The target is 5-carboxymethyl-2-hydroxymuconate Delta-isomerase from Phyllobacteriaceae, possibly one domain of it. Its sequence is: MPHITIEYSAGSSRRIDIDALARAVHSAAQSSGHFAPNVVRTFAQEANFSCVADEADDNCFVQIIMRMAPGRTREVRKEISQLVFAAAAYAVAKELERGRLGLRIDITESDPELSVSRNTLPL

The site is largely helical, drawing on residues from Ala20 to Ser32 and from Glu79 to Glu97, along with Asp17 and His34 in loops.

The binder is a nanobody of 121 residues, numbered sequentially along its chain, and it starts as: EVQLLESGGGLVQPGGSLRLSCAASGFTVKVFLSSWVRQAPGKGPEWVSGINGDTGKTYYADSVKGRFTISRDNSKNTLYLQMNSLRAEDTAVYYCAKFAIDDSNRASFYRGQGTLVTVSS

In silico complex, binder last:
Amino acid sequence: MPHITIEYSAGSSRRIDIDALARAVHSAAQSSGHFAPNVVRTFAQEANFSCVADEADDNCFVQIIMRMAPGRTREVRKEISQLVFAAAAYAVAKELERGRLGLRIDITESDPELSVSRNTLPL
Amino acid sequence: EVQLLESGGGLVQPGGSLRLSCAASGFTVKVFLSSWVRQAPGKGPEWVSGINGDTGKTYYADSVKGRFTISRDNSKNTLYLQMNSLRAEDTAVYYCAKFAIDDSNRASFYRGQGTLVTVSS
């Protein structure tokens, strides 16, 4: 069920290995122990156009939105957000140390009565 | 100001054990995750293990599960990695890495200089 979207500002892929970032985020969510095996879905999308802070040319911003079903406590959701944030930060550590990157994670919860799905991927 | 100092690395034979330590000082905000990361020669960094700052819950990469144990001594502000059943592929520089968070939920990332572990006959 968890659906993870990684949005990054235009041009960030020149300095950030997006594949490595997405794999790190995906693996961290799976390793948390709070999701069933093989249900995590992670997508990374570049903005077609973006304005970041003072609009300096090499500014980058990466935001991670995790949508999940309700029922986990606030403490569990905090644990998940911190673990996934750390994994993302390791993957982009060079740009964080350079001082031109913002990194953020937020968790949202879906309404199960408004969700319809069919998943035929192997478990 | 913030300092992380790793120690305990060295040369060990396959099947042997080592215990790494990371002494921390200078943190003025809460550390929410402490981790070990390793980098083998010519390879990218690999996350190894982590421990949650609040709950003490531990996390391990599949490659080390059952062989490595992360622990901490909060009274000494020290993080440990007990490494058992060492293999040649565990040869790497091991880094202590910590994430702190302030009252505005702003995170900071810290990493030490590393300690070399060589597993060789």

The structures and binding effects described here are inferred by computation, not observed in experiments. Each variant is made from the best design so far, called the reference, and compared with it.

What happens if we change the binder's asparagine 52 to glutamate, in CDR2? The replacement is predicted to impair binding, so the reference stands. Asn52 only grazes the target's Glu79 and Gln82, and Glu52 holds no lasting contact. So little contact is lost that repulsion from the negative Glu79 seems the likelier cause.

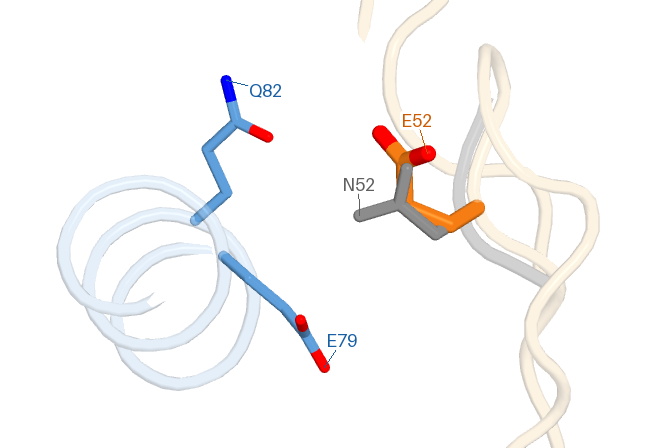
Binder asparagine 52 (old side chain, gray) to glutamate (new, orange), with target Glu79 and Gln82 in blue. The close-ups each come from a single predicted structure, whose polar contacts are dashed; some don't hold up in repeat predictions, and the text doesn't count them.

How about phenylalanine 99 to lysine, in CDR3? Binding is predicted to be greatly impaired, and the variant is dropped. Phe99 rests against the target's Ala86, Ala89 and Tyr90, whereas with lysine the complex cannot be modelled reliably. We have no new contacts to inspect, but burying a charge against this nonpolar patch would probably be costly.

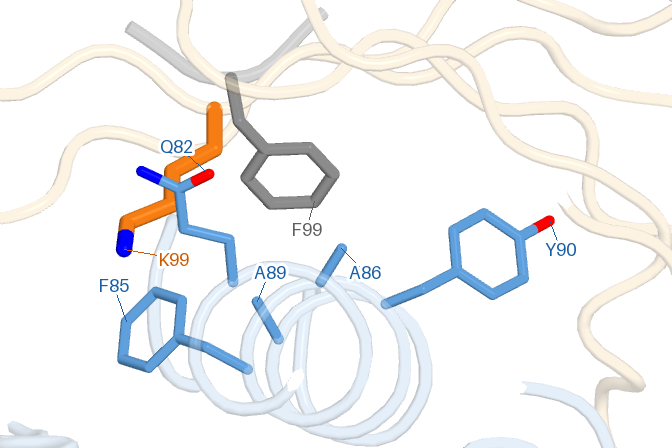
Binder phenylalanine 99 to lysine, with target Gln82, Phe85, Ala86, Ala89 and Tyr90.

Does leucine 33 to isoleucine, in CDR1, make a difference? Predicted binding is about the same, and leucine stays. Ile33 sits more snugly against the target's Leu83 and Ala86. In the binder's framework, Pro45 also reaches target Ala20, and Trp47 reaches target Ala28 and Ala87. Extra contacts alone, then, do not guarantee a better design.

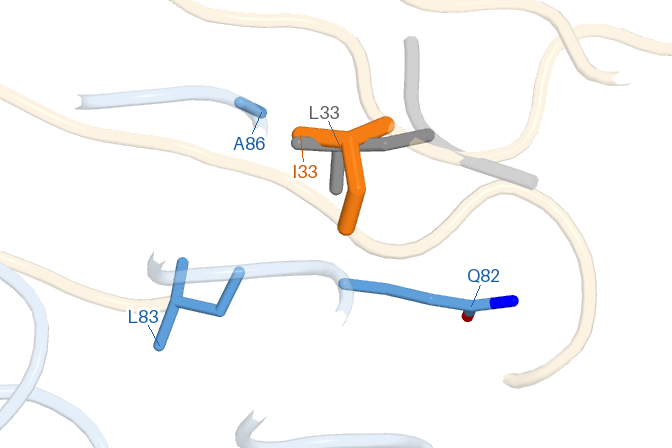
Binder leucine 33 to isoleucine, with target Gln82, Leu83 and Ala86.

What would you expect from phenylalanine 32 to asparagine, next door in CDR1? It is predicted to improve binding, and this variant becomes the reference. Phe32 lies against the target's Gln82, which Asn32 only brushes. Meanwhile, binder Ile101 comes to rest on Gln82, and binder Tyr59 on target Ser31. Removing the bulky ring may let other side chains settle onto the helices.

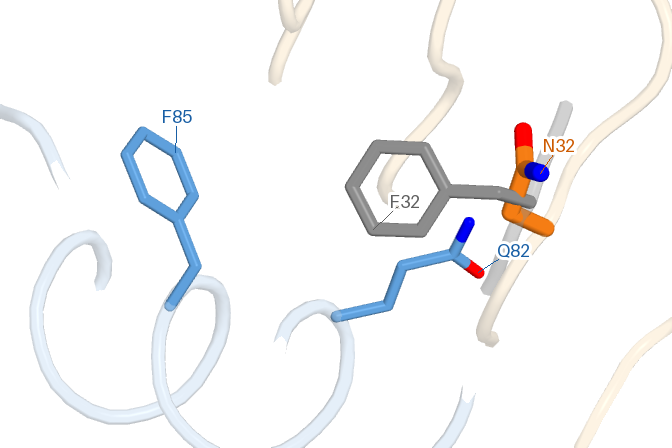
Binder phenylalanine 32 to asparagine, with target Gln82 and Phe85.

With Asn32 in place, how does leucine 33 to tryptophan fare? The prediction is impaired binding, so we keep leucine. Leu33 touches the target's Leu83, while Trp33 also reaches Glu79 and hydrogen-bonds to Gln82, and new framework contacts appear. But binder Lys57 loses its hydrogen bonds to the target's Ser32 backbone and His34, and binder Tyr59 leaves target Ser31. The large indole ring probably shifts the binder, trading valuable contacts for lesser ones.

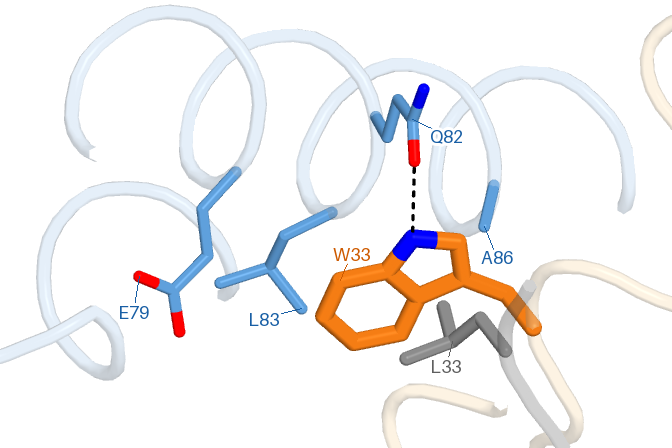
Binder leucine 33 to tryptophan, with target Glu79, Gln82, Leu83 and Ala86.

What about asparagine 32 to isoleucine? Binding is predicted to be essentially unchanged, and Asn32 remains. Both side chains merely skim the target's Gln82. Since a polar and a nonpolar residue do equally well, the earlier gain probably comes from losing phenylalanine rather than from anything special about asparagine.

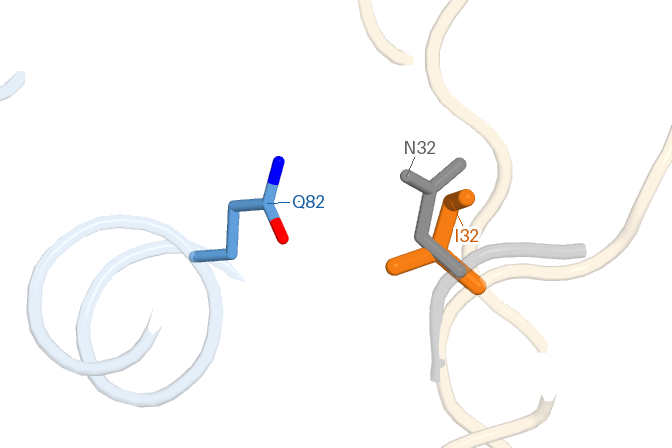
Binder asparagine 32 to isoleucine, with target Gln82.

Over in CDR2, what does tyrosine 59 to alanine do? It is predicted to impair binding severely and is not kept. Tyr59 lies across the target's Ser31, Ser32, Glu79 and Leu83 and hydrogen-bonds to Glu79, bridging both helical stretches. Alanine retains only a faint touch on Ser31, and binder Lys57 loses its bond to the target's Ser32 backbone. The ring therefore seems to support its neighbor as well.

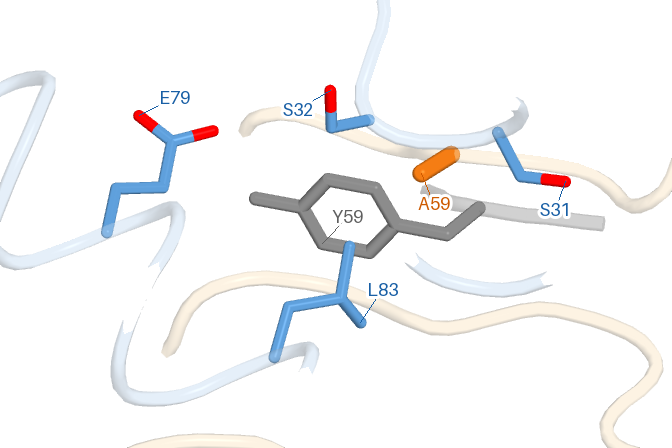
Binder tyrosine 59 to alanine, with target Ser31, Ser32, Glu79 and Leu83.

And isoleucine 101 to asparagine, in CDR3? The prediction hardly moves, so the reference holds. Asn101 gives up most of isoleucine's contact with the target's Gln82, but binder Asn32 closes in on that residue. One contact may compensate for the other.

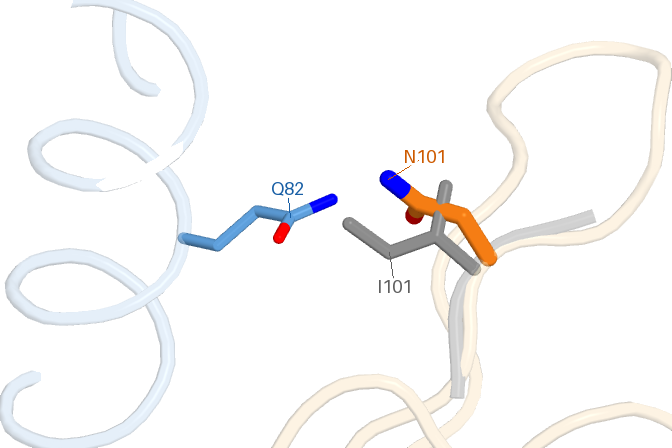
Binder isoleucine 101 to asparagine, with target Gln82.

What follows from changing lysine 57 to arginine, in CDR2? The replacement is predicted to be neutral, and lysine stays. Both residues form a salt bridge with the target's Glu79 and hydrogen-bond to its Ser32 backbone. Arginine leans on target His34 instead of hydrogen-bonding to it. Either long, positive side chain appears to suit this spot.

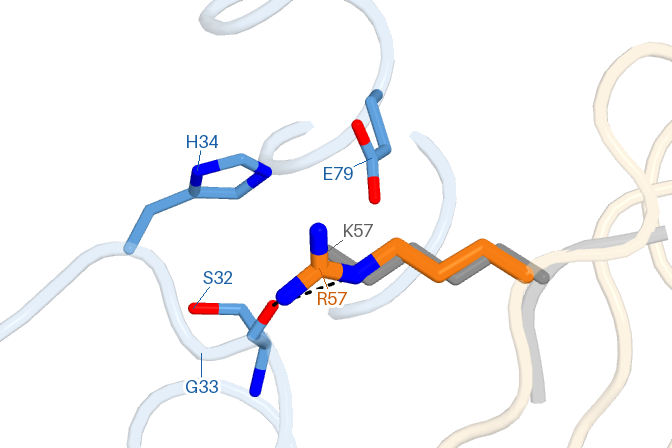
Binder lysine 57 to arginine, with target Ser32, Gly33, His34 and Glu79.

How does tyrosine 59 to serine compare with the reference? It is predicted to impair binding and is set aside. Ser59 only grazes the target's Ser31 and Leu83, and the hydrogen bond to Glu79 is gone. However, the backbone of binder Tyr60 gains a hydrogen bond to target Ser31, and binder Lys57 presses against Glu79. These may explain why serine costs less than alanine.

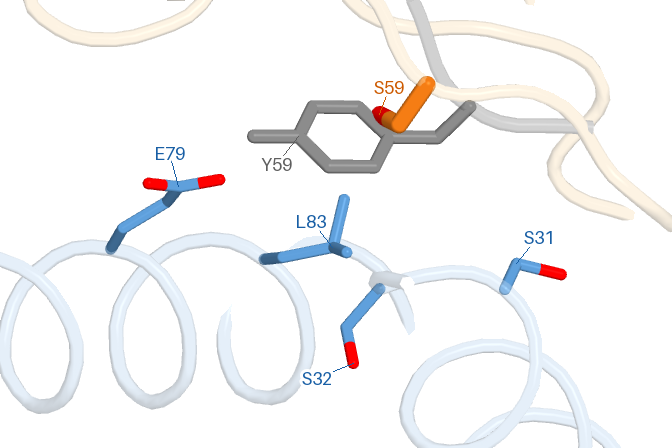
Binder tyrosine 59 to serine, with target Ser31, Ser32, Glu79 and Leu83.

What if we take tyrosine 59 to glutamate? A large impairment of binding is predicted, and tyrosine stays. Of the ring's packing partners, Glu59 keeps only target Ser32, and it brings a negative charge close to target Glu79. Binder Lys57 also loses its bond to the Ser32 backbone. Repulsion probably compounds the loss of the ring.

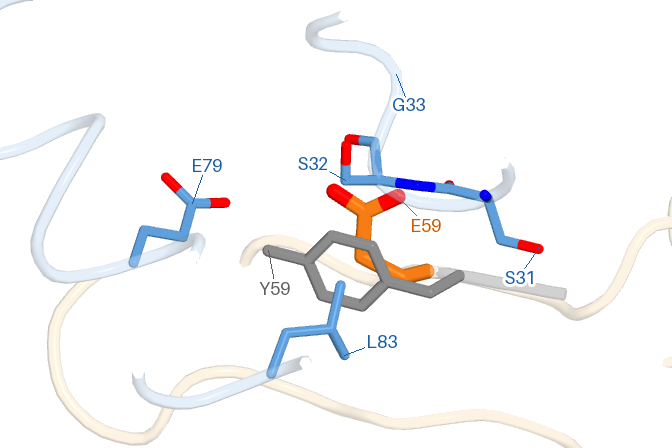
Binder tyrosine 59 to glutamate, with target Ser31, Ser32, Gly33, Glu79 and Leu83.

Back in CDR3, what comes of phenylalanine 109 to aspartate? This variant is predicted to impair binding sharply and is discarded. Phe109 nestles among the target's Phe85, Ala89, Tyr90 and Leu96, whereas Asp109 scarcely reaches Leu96. A short, charged side chain that prefers water is presumably a poor partner for this hydrophobic surface.

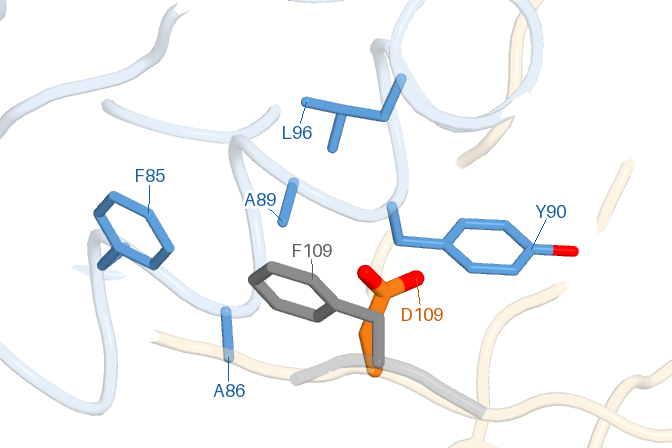
Binder phenylalanine 109 to aspartate, with target Phe85, Ala86, Ala89, Tyr90 and Leu96.

Where does phenylalanine 99 to leucine take us? Binding is predicted to improve, giving us a new reference. Phe99 by now touches the target's Gln82, Phe85 and Ala86. Leucine keeps Phe85 and Ala86, and binder Arg111 gains contact with target Ala93. Taken with the lysine result, this suggests that the position needs a nonpolar side chain, though not an aromatic one.

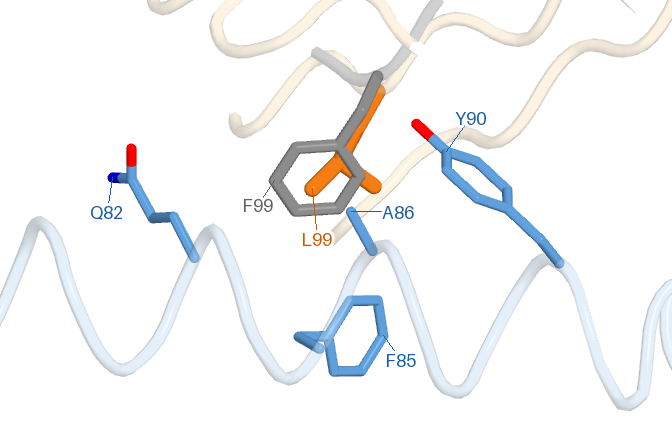
Binder phenylalanine 99 to leucine, with target Gln82, Phe85, Ala86 and Tyr90.

With Leu99 carried forward, what does phenylalanine 109 to valine do? It is predicted to improve binding, and the variant becomes the reference. Valine stays on the target's Ala89 and Tyr90 but lets go of Ala93 and Leu96, and binder Arg111 loses a salt bridge with target Glu97. These losses do not explain the gain. A compact hydrophobic residue may simply fit more easily.

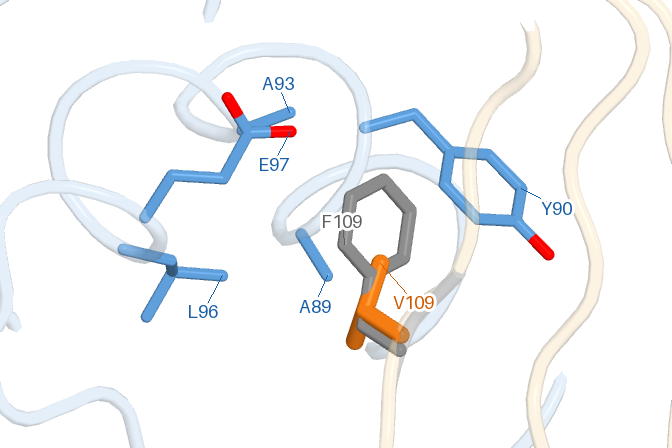
Binder phenylalanine 109 to valine, with target Ala89, Tyr90, Ala93, Leu96 and Glu97.

How does lysine 57 to arginine behave in this background? Predicted binding is again about level, and lysine is retained. Arginine preserves the salt bridge with target Glu79 and the hydrogen bonds to the Ser32 backbone and His34. Its added packing against His34 brings no evident benefit.

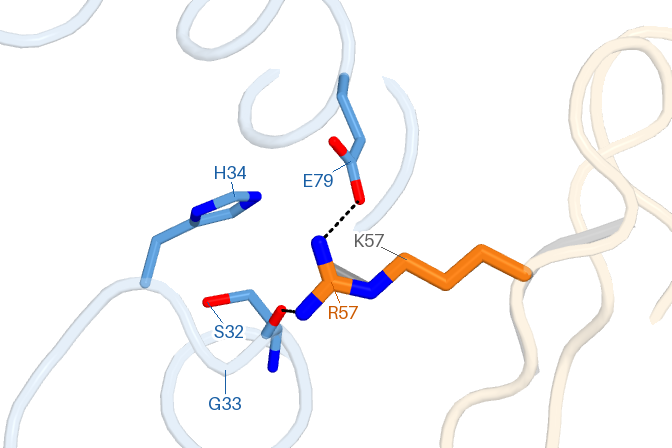
Binder lysine 57 to arginine, with target Ser32, Gly33, His34 and Glu79.

What do you make of serine 35 to tyrosine, in CDR1? No clear change in binding is predicted, so serine stays. Both touch the target's Tyr90, and Tyr35 also rests on Ala86 and hydrogen-bonds to its backbone. Framework contacts rearrange, however, and binder Val109 loses its hold on Tyr90, so gains and losses may cancel.

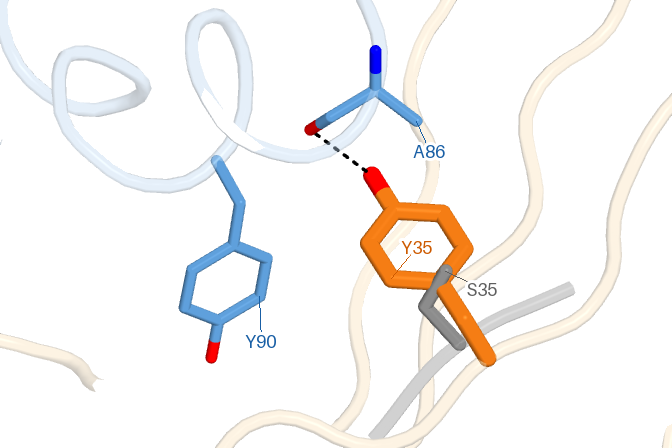
Binder serine 35 to tyrosine, with target Ala86 and Tyr90.

The best design overall combines phenylalanine 32 to asparagine, phenylalanine 99 to leucine and phenylalanine 109 to valine. It is predicted to bind far better than the starting nanobody, and its interface is modelled with confidence. Its sequence is: EVQLLESGGGLVQPGGSLRLSCAASGFTVKVNLSSWVRQAPGKGPEWVSGINGDTGKTYYADSVKGRFTISRDNSKNTLYLQMNSLRAEDTAVYYCAKLAIDDSNRASVYRGQGTLVTVSS

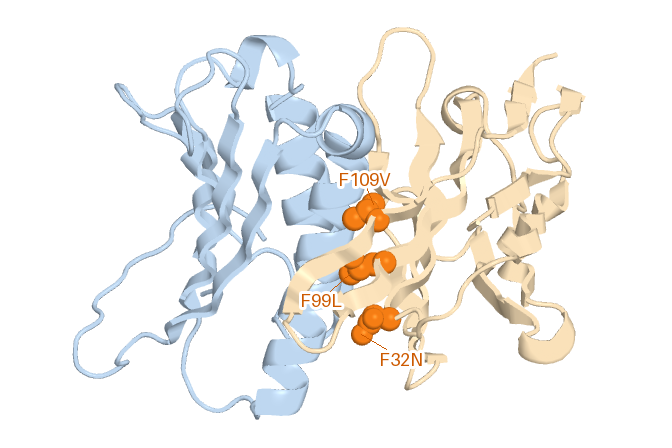
The final complex, with the target pale blue, the binder pale orange and the side chains that differ from the start as orange spheres.

So what does this target want from a binder? Around its Ser32, His34 and Glu79, the predictions favor tyrosine at binder position 59 and a long, positive side chain, lysine or arginine, at 57. Along its Phe85, Ala86, Ala89 and Tyr90, they favor moderately sized hydrophobic residues: leucine at 99 and valine at 109. Leucine or isoleucine at 33 covers target Leu83. The binder's Ser35, Val37, Trp47 and Ala97 also gather around target Tyr90, although of these only position 35 is varied, and it accepts tyrosine too.

Near target Gln82, binder positions 32 and 101 each tolerate asparagine or isoleucine. The predictions argue against glutamate at 52 or 59, small residues at 59, charges facing the hydrophobic patch from 99 or 109, and bulky rings at 32 or 33.